User: Which surface does this 72-residue minibinder cover on its target, a winged helix-turn-helix transcriptional regulator from a Solirubrobacterales bacterium?

Target: MALPTPLPPELVELITARFKLLSEPMRIRILDQLREGEQSVGGLAEILDTSQQNVSKHLQALYGGGAVSRRKEGNTVFYGIADESLLAMCEVVCDGVEARIAELSQLVSRN

Starting binder: SAQEDFDAAQDLLFALGRLVANYEGEDAEELDEHYNKAYDAHQKLSEDPEDEDAWETFYYYAGKISAILAAN

Here is the predicted structure of the unmutated complex.
């Protein structure tokens, strides 16, 4: 769907909140790892080489923003991707970064 | 029941974790420290929900987080 013109203030705030959710490197790393399947806090902390406490608080931010799902199994909580659009946003950003790197590489190679 | 108390504490821990993770104020490092201690106490409660020292520690640090957030 095309973006309305001008953007309503409410939509601007919603879009801003989506980008703010991804403004932490740990949150992107968590989402990237969850593409491979559900993980517990302990599993993520081990894979990402960080504390369980750090993973836990970022998972709650992601859950509150609708990015991940939670499933309890006994006292253990497993998380999975709930919103594919956030990683799609990351892909668009990566395409732009790759284009910028390619441009810079051509300038350097001129000399 | 002990399980109901544990589940309620888990809900509180999750709510506080979201707020701490999104906090951008001057108290961010202090909030992280309090969250870490509340999290560790809650982990002990998953192993033994009758651990009175762990309950005291959990609510002490959850209270400190709540007080800082309410002051803002």
């Amino acid at each position: 769907m095309a973006l309305p013109t001008p953007l309503p203030p409410e939509l601007v705030e919603l879009i801003t909140a989506r980008f703010k959710l991804l403004s932490e490197p740990m949150r992107i790393r968590i989402l990237d790892q969850l593409r491979e399947g559900e993980q517990s806090v302990g599993g993520l902390a081990e894979i990402l080489d960080t504390s369980q406490q750090n993973v836990s608080k970022h998972l709650q931010a992601l859950y509150g923003g609708g990015a991940v799902s939670r499933r309890k199994e006994g006292n253990t909580v497993f998380y999975g991707i709930a919103d594919e659009s956030l990683l799609a946003m990351c892909e668009v950003v990566c395409d732009g970064v790759e284009a910028r790197i390619a441009e810079l590489s051509q300038l350097v190679s001129r000399n | 029941s002990a399980q109901e108390d544990f589940d309620a504490a888990q809900d509180l821990l999750f709510a506080l974790g979201r707020l701490v993770a999104n906090y951008e104020g001057e108290d961010a490092e202090e909030l992280d420290e309090h969250y870490n201690k509340a999290y560790d106490a809650h982990q002990k409660l998953s192993e033994d929900p009758e651990d009175e020292d762990a309950w005291e520690t959990f609510y002490y640090y959850a209270g400190k987080i709540s007080a800082i957030l309410a002051a803002n």

Expert: It covers the target's helical face from Gln52 to Gly64, nearby Arg27, and a patch of strand and loop bearing Arg70, Lys72 and Asn75. The binder's first two helices supply the contacts. All structures and binding outcomes here are computed rather than measured.

User: Each trial builds on the best design so far, the working design. What does Q10R/R18F/Y35V/D40N do to the starting binder?

Expert: It is predicted to impair binding severely. Originally, the binder's Gln10 and Asp40 hydrogen-bond to target Lys72 and Gln53 respectively, Arg18 lies against target Gln60, Ala61 and Gly64, and Tyr35 covers target Gln53, Ser56 and Lys57. The variant cannot be placed reliably, and no mutation can be blamed individually.

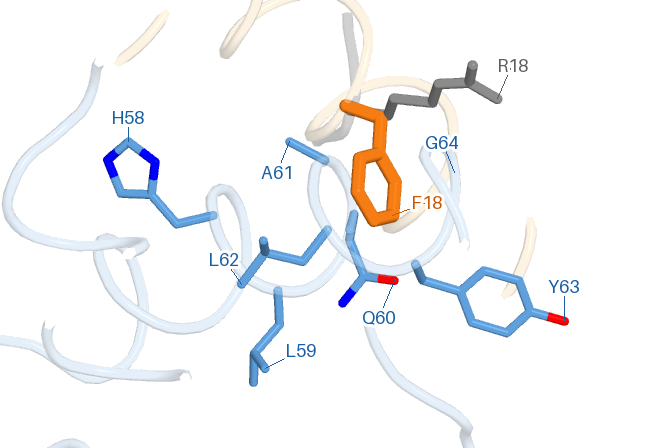
R18F overlaid on the earlier pose, with the old side chain gray, the new one orange and target residues, including Gln60, Ala61 and Gly64, blue. The close-ups each come from a single predicted structure, whose polar contacts are dashed; some don't hold up in repeat predictions, and the text doesn't count them.

User: What about Y35S alone?

Expert: This mutation is predicted to impair binding greatly. Tyr35, on the binder's second helix, hydrogen-bonds to target Ser56 as well as packing there. Serine keeps a hydroxyl but lacks the ring and its reach, which may be why no dependable complex emerges.

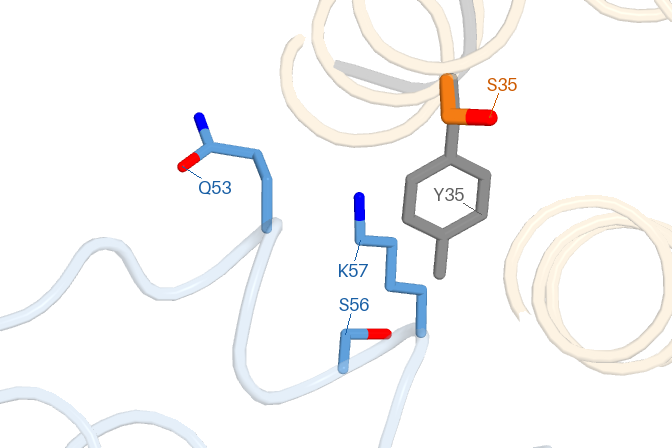
Y35S on the earlier pose, beside target Gln53, Ser56 and Lys57.

User: And Y39M, a turn further along?

Expert: Y39M is also predicted to impair binding sharply. The binder's Tyr39 rests on target Gln52, Gln53 and Ser56 and hydrogen-bonds to Gln52. With methionine the docking becomes uncertain, perhaps because a flexible chain substitutes poorly for a flat ring.

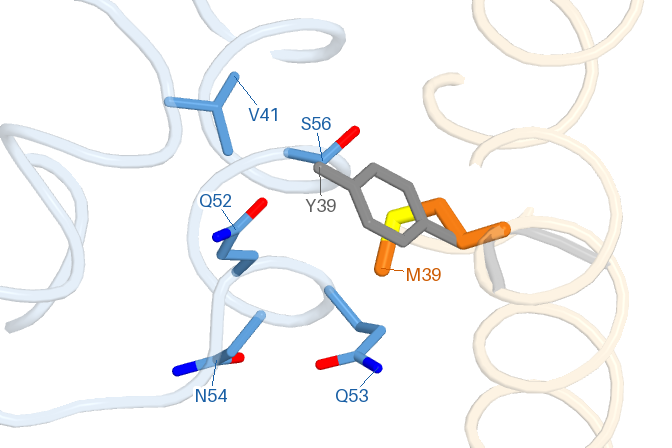
Y39M superimposed on the earlier pose near target Gln52, Gln53 and Ser56.

User: How does R18M fare, on the first helix?

Expert: It is predicted to impair binding heavily. Methionine could in principle mimic arginine's packing against target Gln60, Ala61 and Gly64, yet the model finds no convincing arrangement. Losing a charged, water-friendly tip may matter.

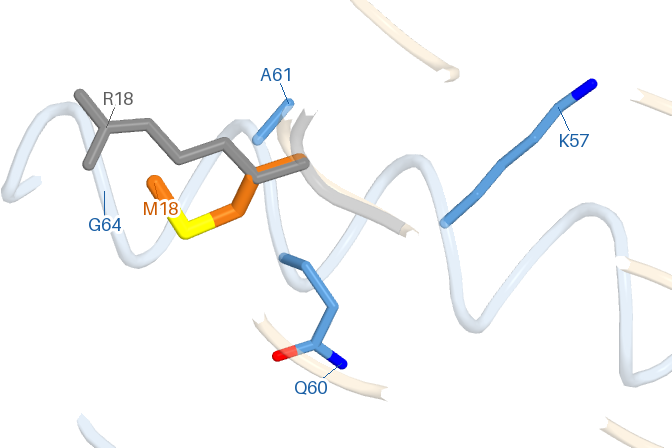
R18M on the earlier pose, with target Gln60, Ala61 and Gly64.

User: What comes of F6D/G17S/D32M/Y35E?

Expert: Together they are predicted to impair binding drastically. In the working design, Phe6 leans on target Asn75, Gly17 only grazes target Lys57 and Gln60, and Asp32 forms a salt bridge with that lysine. The variant gives up this charge pair and the rings of Phe6 and Tyr35, and any of its changes could account for its unresolved placement.

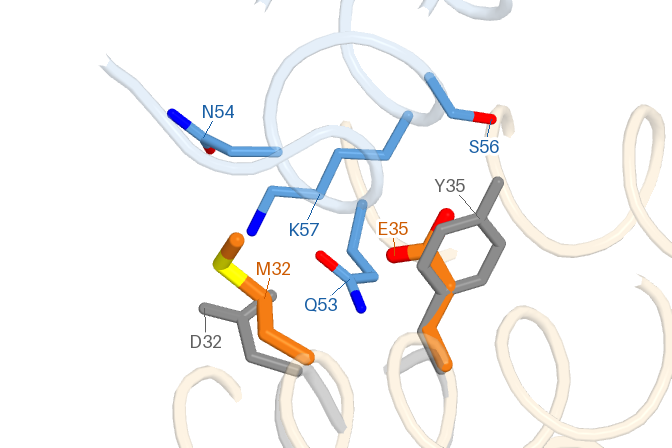
Y35E and D32M mapped onto the earlier pose by target Gln53, Ser56 and Lys57.

User: What does Y39V do?

Expert: Valine here is predicted to impair binding strongly, leaving no trustworthy pose. Short and branched, it probably cannot span target Gln52, Gln53 and Ser56 as tyrosine does.

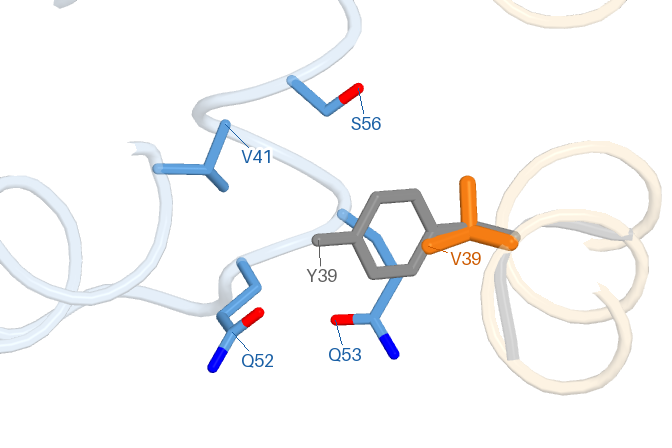
Y39V on the earlier pose, facing target Val41, Gln52, Gln53 and Ser56.

User: And Y35G?

Expert: That is predicted to impair binding severely. Glycine has no side chain to lay across target Gln53, Ser56 and Lys57, and it may loosen the binder's helix. As with serine, the complex is poorly defined, pointing to the missing ring as a likely common cause.

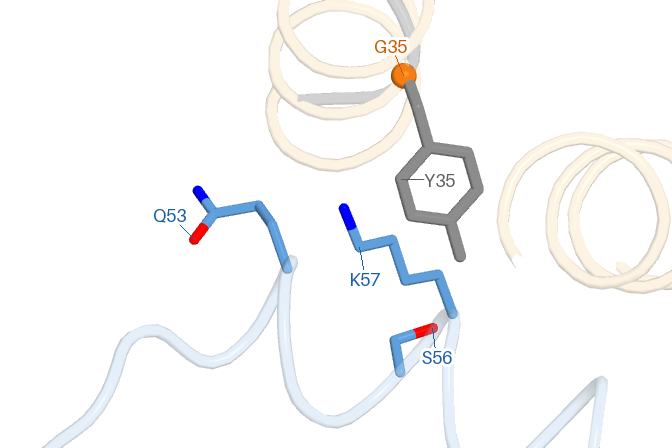
Y35G set into the earlier pose next to target Gln53, Ser56 and Lys57.

User: What happens with Q10M?

Expert: Q10M is predicted to improve binding, and it enters the working design. This first-helix position trades a hydrogen bond to target Lys72 for packing against Val77 on a target strand, and the binder's Phe14 now reaches Val77 too. Covering that nonpolar side chain is plausibly worth more than a hydrogen bond that competes with water.

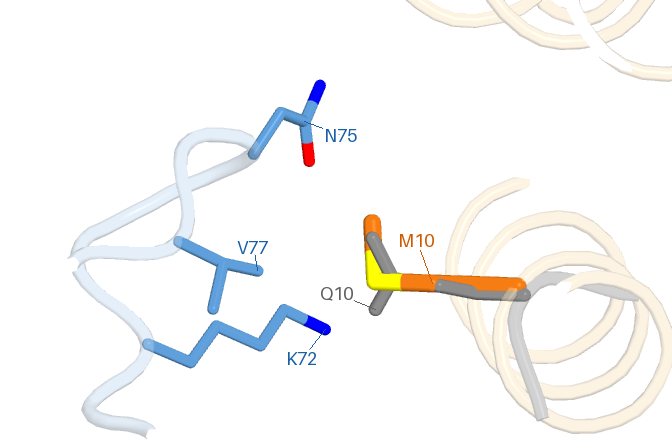
Q10M among target Lys72, Asn75 and Val77.

User: With Met10 in place, how does Y39N do?

Expert: It is predicted to impair binding by a wide margin, and the binder has no clear placement. Asparagine can form hydrogen bonds, but polarity apparently cannot replace tyrosine's broad contact with target Gln52, Gln53 and Ser56.

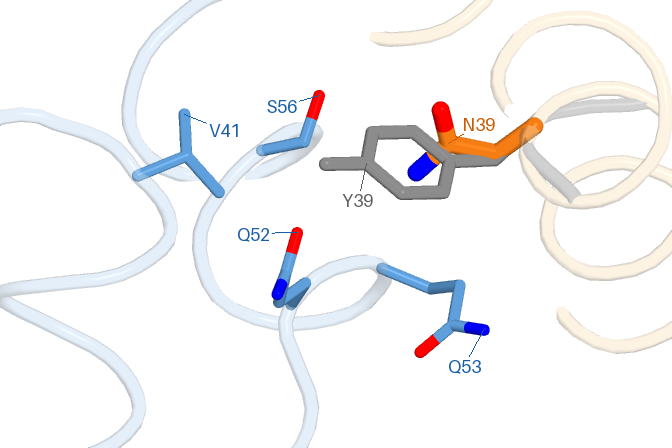
Y39N overlaid on the earlier pose by target Gln52, Gln53 and Ser56.

User: And Y39F?

Expert: Binding is predicted to stay about the same, so the working design keeps Tyr39. Phenylalanine preserves the packing on target Gln52, Gln53 and Ser56. The hydrogen bond to Gln52 goes, while the binder's Gln43 gains one to that residue. Set beside methionine, valine and asparagine, this suggests that the ring matters more than the hydroxyl.

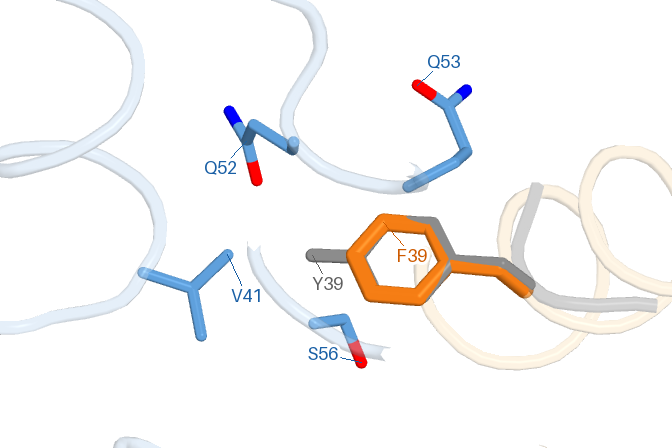
Y39F with target Val41, Gln52, Gln53 and Ser56.

User: What is the effect of D32L?

Expert: Leucine is predicted to impair binding greatly. It removes the second helix's salt bridge to target Lys57, and no reliable pose remains. The charge pair seems important, consistent with the earlier trial containing D32M.

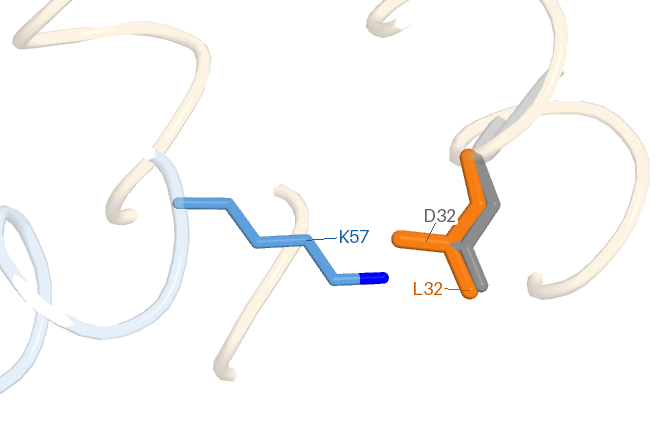
D32L on the earlier pose, opposite target Lys57.

User: How about R18E?

Expert: This charge reversal is predicted to improve binding and joins Q10M in the working design. Just beforehand, Arg18 touches target Gln60 and Gly64, whereas Glu18 touches Gln60 and Ala61. That small shift hardly explains the gain, and no salt bridge appears. An acid may suit a target face carrying Arg27, Lys57 and Arg70, an advantage neutral methionine would lack.

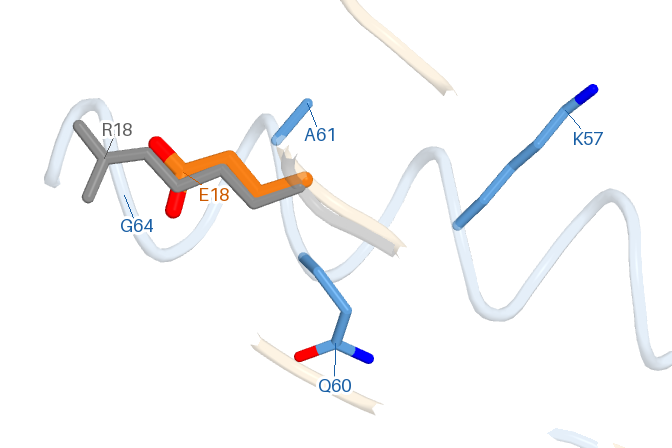
R18E alongside target Lys57, Gln60, Ala61 and Gly64.

User: What does S46K do?

Expert: It is predicted to impair binding substantially. Ser46, on the binder's second helix, has a backbone hydrogen bond with Asn75 in a target loop. Lysine packs against Asn75 instead, and the binder's Glu18 loses contact with target Ala61. The longer, positive side chain may nudge the binder out of position.

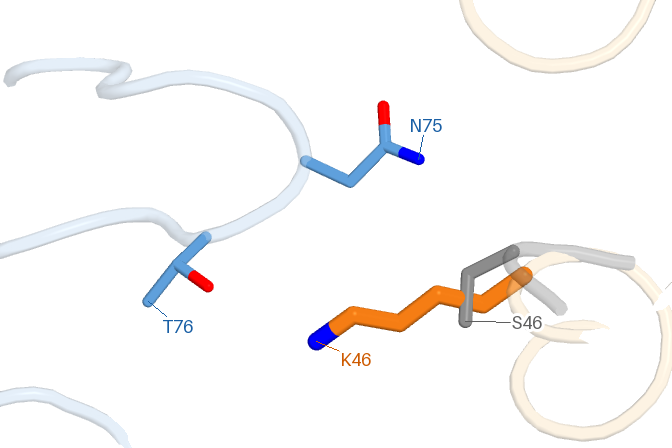
S46K near target Asn75 and Thr76.

User: And E33K/Y35F/Y39F/K44A, all on the second helix?

Expert: The set is predicted to improve binding, and all four are carried forward. Phe35 still lies against target Gln53 and Lys57 but loses tyrosine's packing and hydrogen bond with Ser56. Phe39 retains its packing, while the binder's Gln43 again takes over hydrogen bonding to target Gln52. Positions 33 and 44 make no lasting target contact before or after. The contacts leave the gain unexplained, and no single mutation can take the credit.

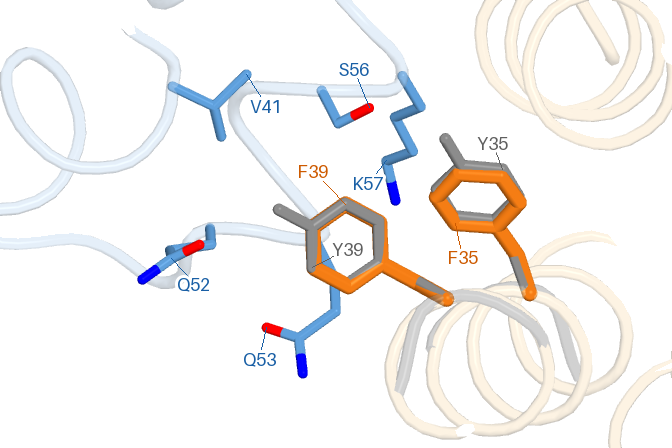
Y39F and Y35F against target Gln52, Gln53, Ser56 and Lys57.

User: What follows from E18Y/V20W/N22Y/N36S?

Expert: These are predicted to impair binding severely. They replace the binder's Glu18, along with Val20, which just brushes target Lys57, Asn22, which hydrogen-bonds to target Arg27, and Asn36, which sits against target Gln53. The added aromatic bulk might crowd the interface, but the pose is too uncertain to tell.

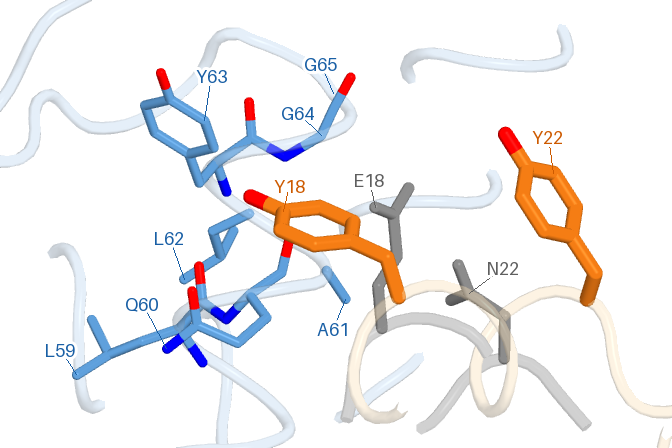
E18Y and N22Y on the earlier pose, with target Gln60, Ala61 and Gly64.

User: How does A21Y fare?

Expert: Tyrosine is predicted to impair binding sharply. Ala21, on the binder's first helix, nestles against target Lys57 while its backbone hydrogen-bonds to target Arg27. So close an approach probably leaves no room for a large ring, and the variant finds no settled position.

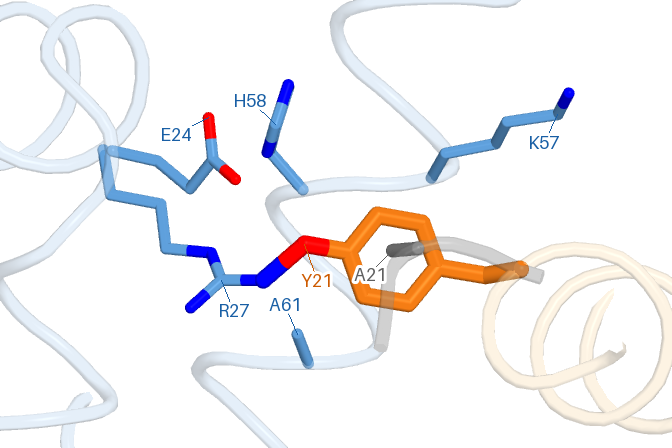
A21Y amid target Arg27, Lys57, His58 and Ala61.

User: And A21K/N22A/F39Q/Q43H?

Expert: This combination is predicted to impair binding greatly, with no credible complex to inspect. It enlarges the binder's Ala21, removes the Asn22 side chain that meets target Arg27, and replaces both Phe39 and Gln43 at target Gln52. The result fits the earlier trials at 21 and 39, though the effects cannot be separated.

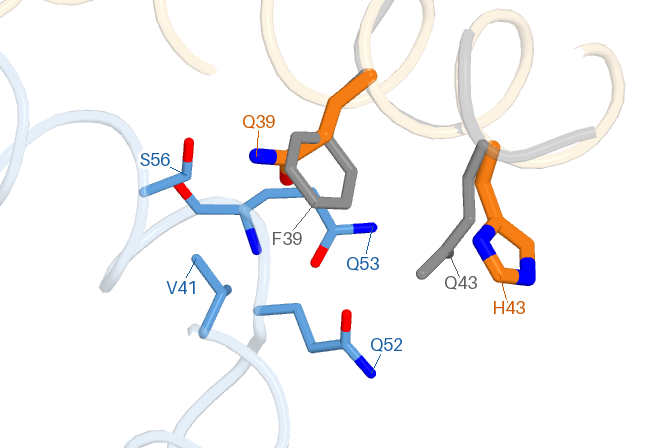
F39Q and Q43H placed on the earlier pose near target Gln52, Gln53 and Ser56.

User: Which design is best overall, and what does this target want from a binder?

Expert: The best carries Q10M/R18E/E33K/Y35F/Y39F/K44A, which together are predicted to improve binding greatly over the start.

Final binder: SAQEDFDAAMDLLFALGELVANYEGEDAEELDKHFNKAFDAHQALSEDPEDEDAWETFYYYAGKISAILAAN

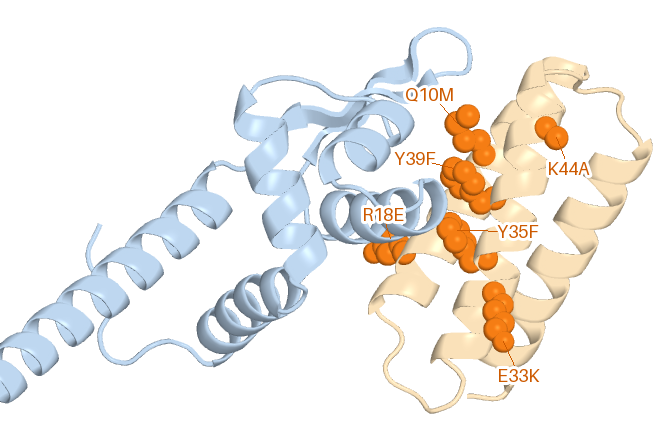
The whole final complex, with the target pale blue, the binder pale orange and the mutated side chains as orange spheres.

On the binder's second helix, the predictions favor aromatic rings at 35 and 39 across the target helix from Gln52 to Lys57, with phenylalanine sufficient in the final combination, and aspartate at 32 opposite target Lys57. On the first helix, they favor nonpolar methionine at 10, joining Phe14 on target Val77, glutamate at 18 and small alanine at 21.

Polar contacts surround this core in the model. The binder's Asp7 and Glu24 form salt bridges with target Lys72 and Lys20, and its Gln3, Asn22, Asp40 and Gln43 hydrogen-bond to target Asn75, Arg27, Gln53 and Gln52 respectively, though none is tested alone.

The predictions argue against losing the ring at binder position 35 or 39, swapping the charge at 18 or 32 for a nonpolar side chain, adding bulk at 21, or putting lysine in place of Ser46.